The target was a cysteine-rich CPCC domain-containing protein from Exiguobacterium, possibly a single domain of it, with this sequence: MKPNDPYYICPVCGCNKLEDPPYYEHFAGSNEICPCCGFEFGVDDFDCVEIDMKQLSDEEIIKQAHEIYRQNWINHQFRLFDPSKFRESEKSGNRLNVDVALKQLQRINCRT

Its site spanned strands, loops and helices, where many acidic side chains lay among aromatic and aliphatic ones.

The starting design was a 65-residue minibinder: SEKEKIEKLLKDFSEEVKKGGKKFDRKLVKAFILKNEKLFANSREFRIMMSKTMRELRDYFLSLQ

The two are predicted to dock like this:
């Protein structure tokens, strides 16, 4: 990857290490996998059994899936999907450091 | 039926990806998404079935590791 290539921000956890956008036009998932929270865009959005999809638009379904996965990531104490993508200063073992996780959540306007 | 046509489209796609070898070539997925952009935009059933197909492919290639 070239140094000037943009990274994209994960809408679930706020990780800024995505190499492809989470979605293309028309909510088409890119199949990118967030190295932080592990969400696969276009797969985990519509495979979330906790969502009653009746009466919801596709955009609403996607937003609810993001919220569910975000809460799960927080509840598992910021467990990293791919720790190798993170500097030792950003993590403790296989978990993102709390100060880094809070900064990520602020980036996407989420409160813990 | 429309569902049967979607099922055949996704089955053919899945077989094409598996023929590519032991590695999950995600470039094929990107091409398929872009080629079928209208179905992604207009069919929730397609998106749900595509999601399930992708999970099956992911599991398949993990089993080869």
């Amino acid at each position: 990857m070239k140094p000037n290539d943009p990274y994209y921000i994960c809408p679930v956890c706020g990780c800024n290490k995505l190499e492809d956008p989470p979605y293309y036009e028309h909510f088409a998932g890119s199949n990118e996998i967030c190295p932080c929270c592990g969400f696969e865009f276009g797969v985990d959005d519509f495979d979330c059994v906790e969502i009653d999809m009746k009466q919801l638009s596709d955009e609403e379904i996607i937003k609810q899936a993001h919220e569910i996965y975000r809460q799960n990531w927080i509840n598992h104490q910021f467990r990293l999907f791919d720790p190798s993508k993170f500097r030792e200063s950003e993590k403790s073992g296989n978990r993102l450091n709390v100060d880094v996780a809070l900064k990520q959540l602020q980036r996407i306007n989420c409160r813990t | 039926s429309e569902k049967e046509k979607i099922e055949k489209l996704l089955k053919d796609f899945s077989e094409e990806v598996k023929k590519g070898g032991k590695k999950f070539d995600r470039k094929l997925v990107k091409a398929f998404i872009l080629k079928n952009e209208k179905l992604f935009a207009n069919s929730r059933e397609f998106r749900i079935m595509m999601s399930k197909t992708m999970r099956e492919l992911r599991d398949y290639f993990l089993s080869l590791q």

All structures and binding outcomes here came from computation, and none from experiment. Each design was built on the running best and compared with it.

The first design made the substitution Met49Leu in the binder's third helix. The start had no reliable position on the target, so Met49 had no assignable contacts. Predicted binding was reduced. The variant could not be placed either, leaving no structural explanation, and it was dropped.

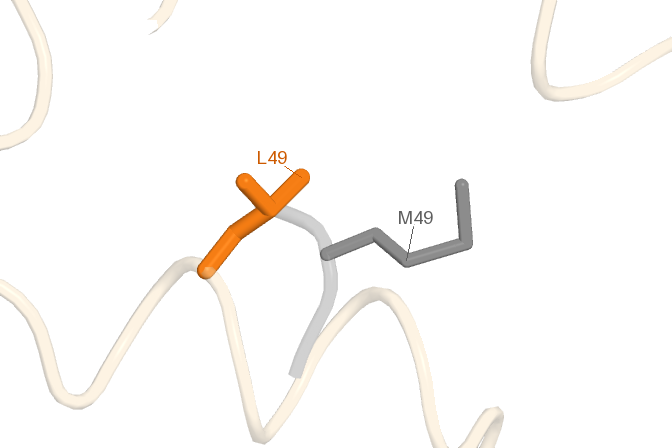
Met49Leu, with the old binder overlaid on the new pose, the old side chain gray and the new one orange; target residues, blue in close-ups, were too distant to draw. Here and below, any dashes link polar atoms that lie close in one sampled model; only those that persist from model to model count as bonds in the text.

Glu37Met in helix 2 came with Arg55Glu and Arg58Glu in helix 3, again at positions without known partners. Together they were computed to be unfavorable, and the start remained the running best. No dependable pose emerged, although trading two positive charges for negative ones plausibly suited an acidic target poorly.

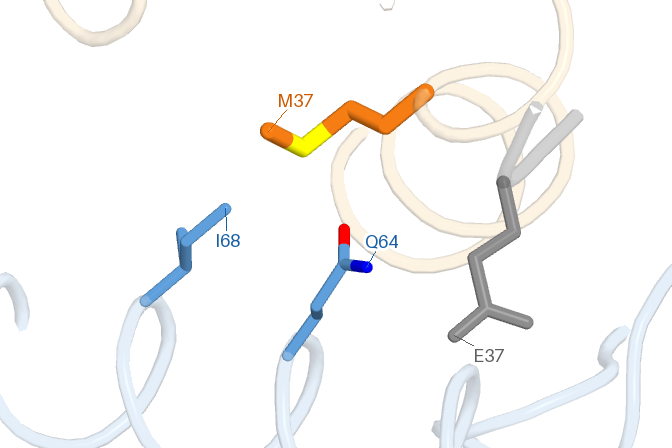
Glu37Met, with the old binder overlaid on the new pose and target Gln64 and Ile68 drawn.

Ser51Trp replaced a small polar residue in helix 3 that had no defined contacts. This design was more likely to bind, by the model, and became the running best. Trp51 lay against target Phe46, suggesting that its broad aromatic ring gave the binder a hydrophobic anchor.

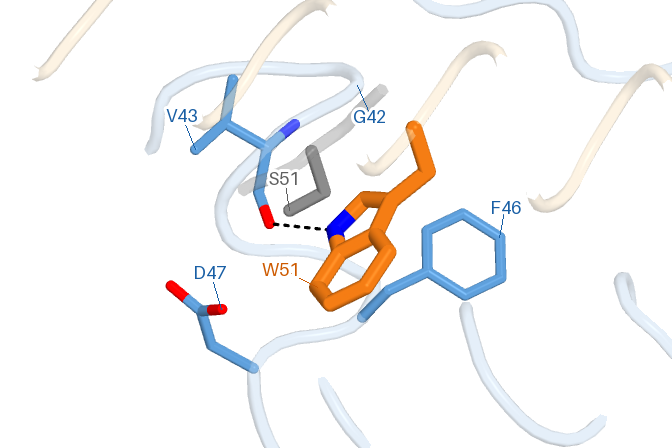
Ser51Trp with target Gly42, Val43, Phe46 and Asp47.

Glu37Asp shortened a helix 2 side chain that only grazed target Glu25 and His26. The substitution was expected to help and was kept. Asp37 sat near the like charge of target Glu25, which hardly explained the gain, but binder Phe40 now met target His26. The shorter side chain may have let the helix settle closer.

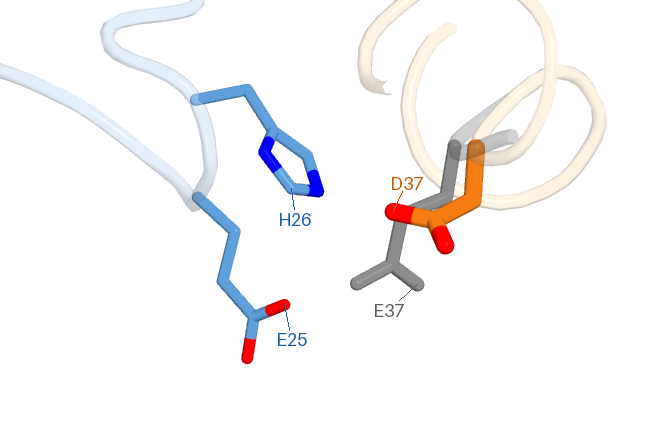
Glu37Asp with target Glu25 and His26.

Ala41Lys lengthened a helix 2 residue that rested on target His26. Predicted binding was essentially unchanged, so the running best stood. Lysine touched the same histidine, and binder Val29 picked up target Asn31, but the extra length and charge apparently added little.

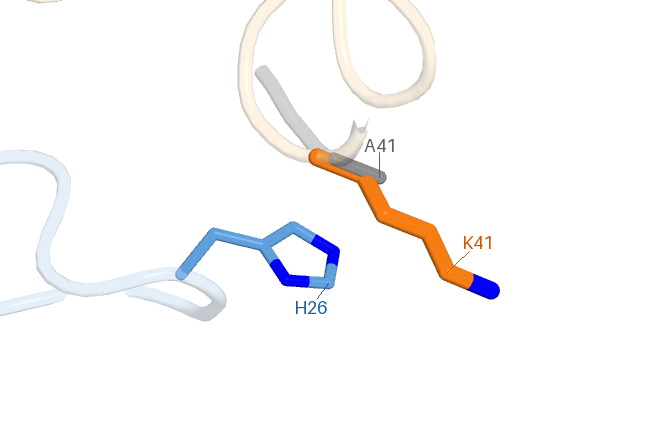
Ala41Lys beside target His26.

The next design combined Phe24Lys, Ile33Val and Ala41Lys. In a binder loop, Phe24 had touched target Asn31; in helix 2, Ile33 had met target Tyr24 and Ala28, and Ala41 target His26. The combination was computed to be favorable, and all three were carried forward. Lys24 stayed against target Asn31, hydrogen-bonded to it and formed a salt bridge with target Glu40, while Val33 and Lys41 kept the earlier partners. The new polar contacts were a likely cause, but no design tested Phe24Lys alone.

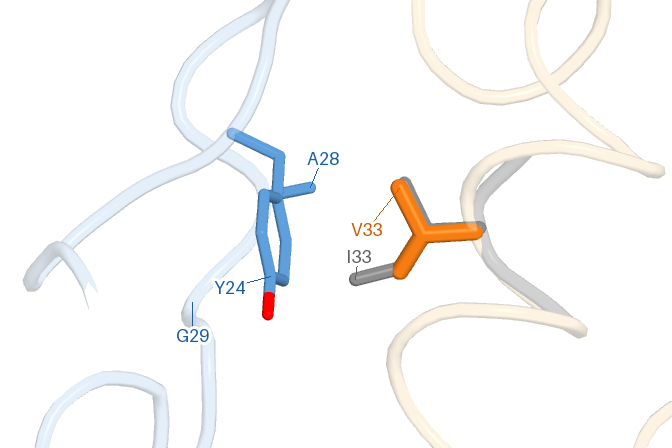
Ile33Val with target Tyr24, Ala28 and Gly29.

Lys41Met, Arg47Phe and Arg58Met were tried together. Lys41 had contacted target His26. In helix 3, Arg47 had paired with target Asp58, and Arg58 had lain on target Val43 while bridging to target Asp44 and Asp47. Predicted binding was greatly reduced, and the set was discarded. The binder could no longer be placed reliably, perhaps because salt bridges were lost, though the blame could not be divided.

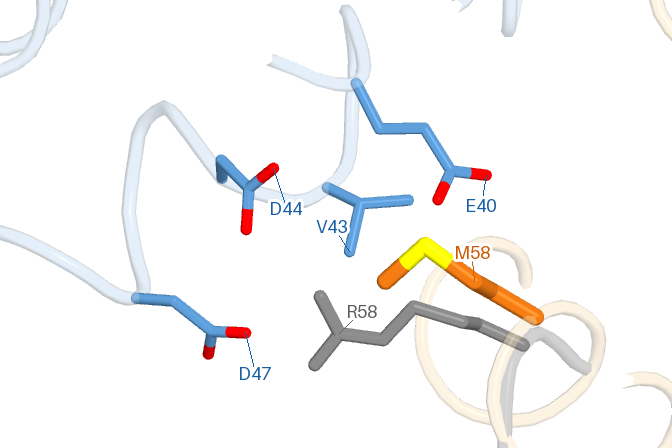
Arg58Met, with the variant overlaid on the earlier pose, among target Glu40, Val43, Asp44 and Asp47.

Arg26Thr and Val33Arg both altered helix 2. Arg26 had formed salt bridges with target Asp20 and Glu32 and lain along target Asn31 and Glu32, while Val33 had touched target Tyr24 and Ala28. By the model, this design was far less likely to bind, and it was set aside. Its pose was uncertain. Removing charge pairs, or crowding a small hydrophobic contact with arginine, could each have been responsible.

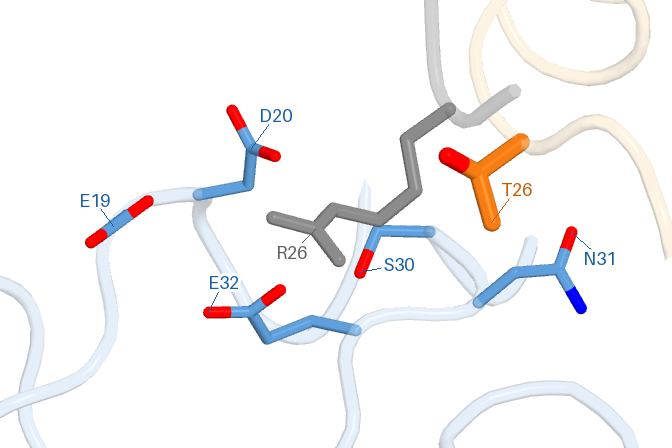
Arg26Thr with target Glu19, Asp20, Ser30, Asn31 and Glu32.

In helix 3, Ile48Leu was paired with Met50Val. Ile48 had touched target Met53, whereas Met50 had no consistent partner. Predicted binding was greatly improved, and both entered the running best. Leu48 reached target Phe46 as well as Met53, Val50 made no lasting contact, and binder Arg58 gained a salt bridge to target Glu40. Leucine, branching farther from the backbone, may have fitted this hydrophobic patch better, although Val50 could have contributed indirectly.

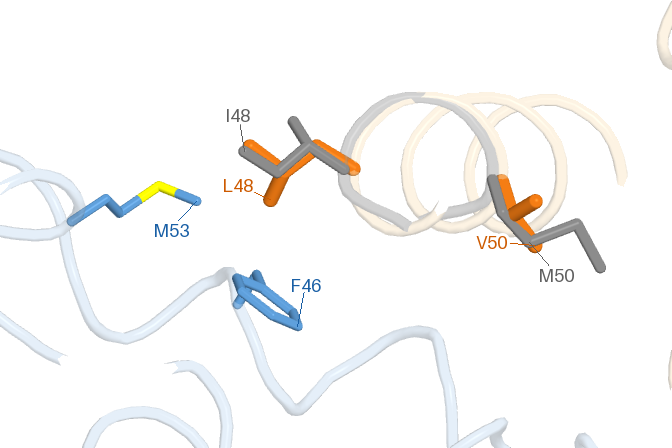
Ile48Leu and Met50Val with target Phe46 and Met53.

Arg47Thr changed the helix 3 arginine that paired with target Asp58. It was expected to hurt badly and was not kept. Threonine scarcely reached the aspartate, so this single substitution suggested that the position needed a long, positive side chain.

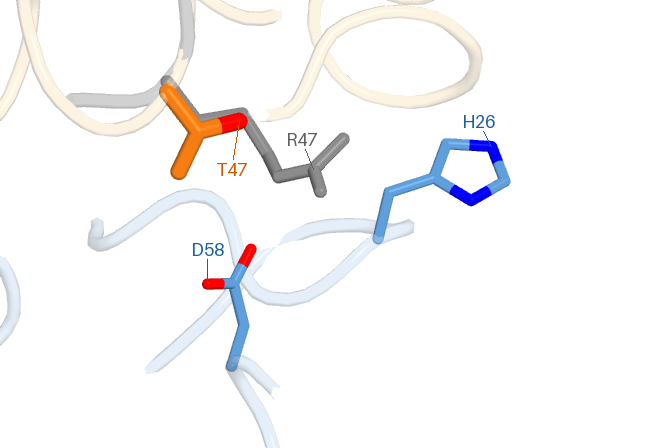
Arg47Thr with target His26 and Asp58.

Lys24Asn altered the loop residue that engaged target Asn31 and Glu40. The change was computed to be unfavorable, so lysine stayed. Asn24 hydrogen-bonded to target Glu40 and the backbone of target Asn31, and touched target Ile33. Binder Lys23 now bridged to target Glu40, and binder Arg26 leaned on target Asp20. However, binder Leu48, Met54 and Arg55 lost their packing against target Met53, Asn31 and Val43, respectively. The new contacts apparently did not repay the loosening along helix 3.

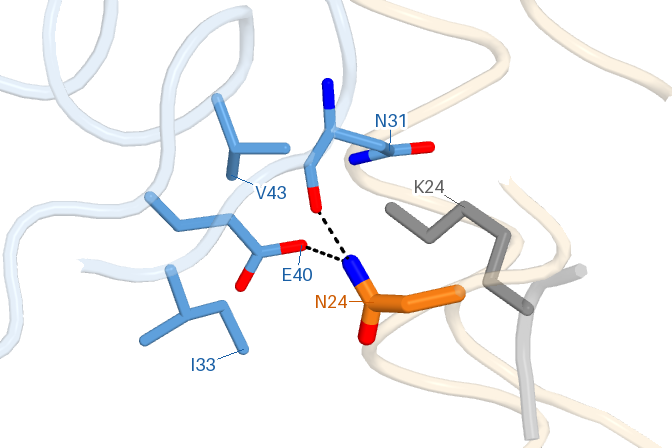
Lys24Asn with target Asn31, Ile33, Glu40 and Val43.

Arg58Tyr replaced the helix 3 residue that lay on target Val43 and paired with target Glu40 and Asp44. The design was much less likely to bind, by the model, and was dropped. Tyrosine preserved the valine contact but neither salt bridge, pointing to charge as the important feature.

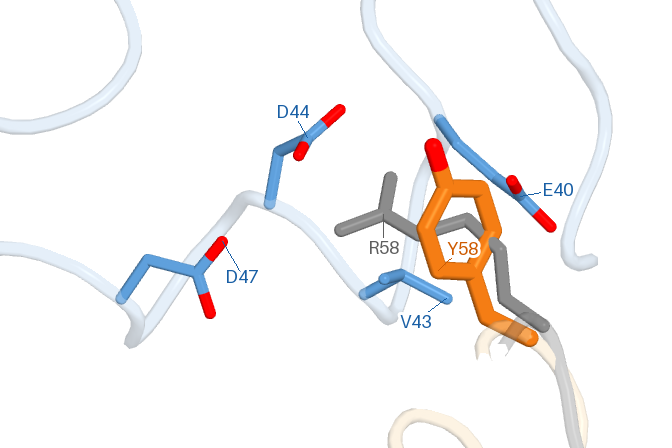
Arg58Tyr with target Glu40, Val43, Asp44 and Asp47.

One helical turn away, Arg55His changed a residue that touched target Val43 and formed a salt bridge with target Asp47. Predicted binding stayed about the same, and arginine was retained. Histidine still rested on the valine and hydrogen-bonded to its backbone and to the aspartate, which probably compensated for the lost charge pair.

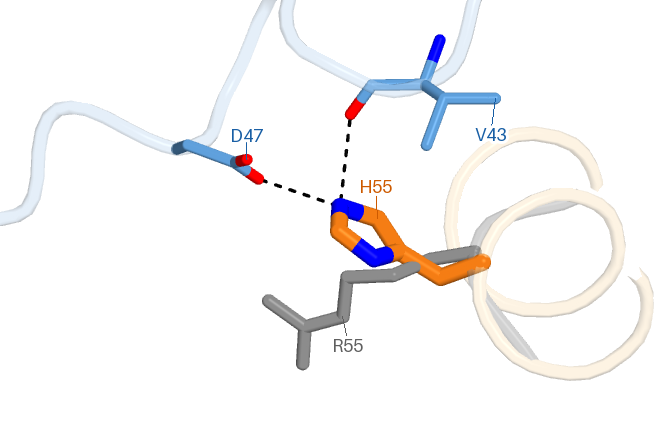
Arg55His with target Val43 and Asp47.

Arg58Phe returned to the arginine that contacted target Glu40, Val43 and Asp44. It was computed to be strongly unfavorable, leaving the running best in place. Phenylalanine kept only the valine contact, although binder Arg55 gained a bridge to target Asp44. As with tyrosine, a neutral ring seemed a poor partner for these acids.

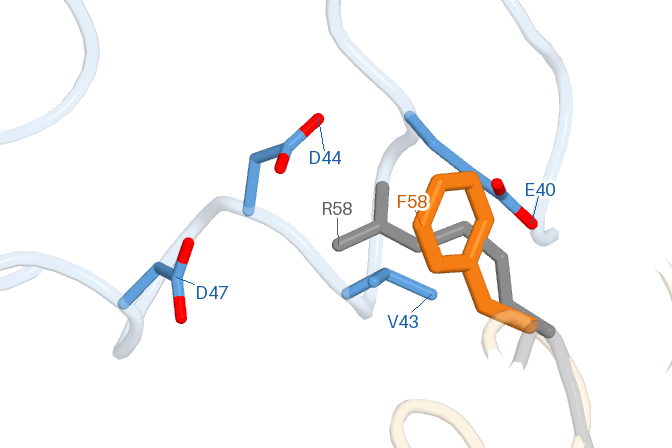
Arg58Phe with target Glu40, Val43, Asp44 and Asp47.

Lys30Asn shortened a helix 2 residue lying against target Tyr24. This was expected to hurt severely, and lysine was kept. Asn30 still touched the tyrosine, but binder Val29 and Val33 lost their packing against target Ser30 and Tyr24, respectively, and binder Asp37 lost a hydrogen bond to target His26. Asparagine, a poorer helix former with less hydrocarbon, may have unsettled this whole face.

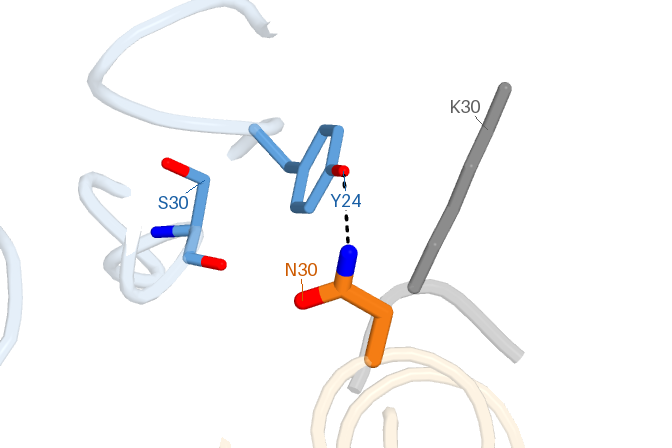
Lys30Asn with target Tyr24 and Ser30.

Arg26Pro and Asp37Arg were combined in helix 2. Arg26 had bridged to target Glu19, Asp20 and Glu32 and touched target Asn31, while Asp37 had hydrogen-bonded to target His26. Predicted binding was sharply reduced, and neither was kept. No trustworthy pose remained. Lost salt bridges, proline's backbone constraints or the bulk of Arg37 might each have contributed.

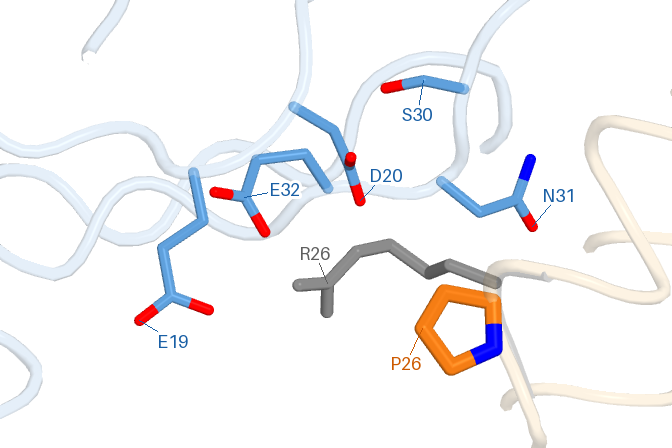
Arg26Pro, with the variant overlaid on the earlier pose, among target Glu19, Asp20, Ser30, Asn31 and Glu32.

The overall best design carried Phe24Lys, Ile33Val, Glu37Asp, Ala41Lys, Ile48Leu, Met50Val and Ser51Trp. Its predicted binding was greatly improved over the start, and its interface was modelled with confidence.

Its sequence was: SEKEKIEKLLKDFSEEVKKGGKKKDRKLVKAFVLKNDKLFKNSREFRLMVWKTMRELRDYFLSLQ

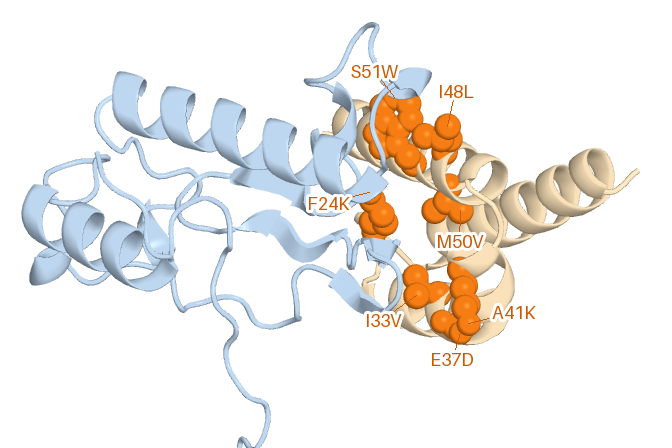
The whole final complex, with the target pale blue, the binder pale orange and side chains that differed from the start as orange spheres.

Overall, the predictions favored a hydrophobic anchor supported by positive charges. The anchor was a large aromatic at binder position 51, with leucine at 48, covering target Val43, Phe46 and Met53. Among the charges, single substitutions most clearly supported binder Arg47, facing target Asp58, and binder Arg58, facing target Glu40 and Asp44, followed by binder Lys24 at target Asn31 and Glu40. Binder Arg26 met the target's Glu19, Asp20 and Glu32 cluster but was changed only in combinations, and binder Arg44, another partner of target Asp58, was never varied.

Along helix 2, the predictions favored lysine at 30 against target Tyr24 and aspartate over glutamate at 37 beside target His26, with binder Val29, Val33 and Phe40 supplying nonpolar contacts. They tolerated alanine or lysine at binder position 41 and arginine or histidine at 55. They argued against asparagine at 24 or 30, and against trading the arginines at 47 and 58 for neutral side chains, even ones that still touched the target.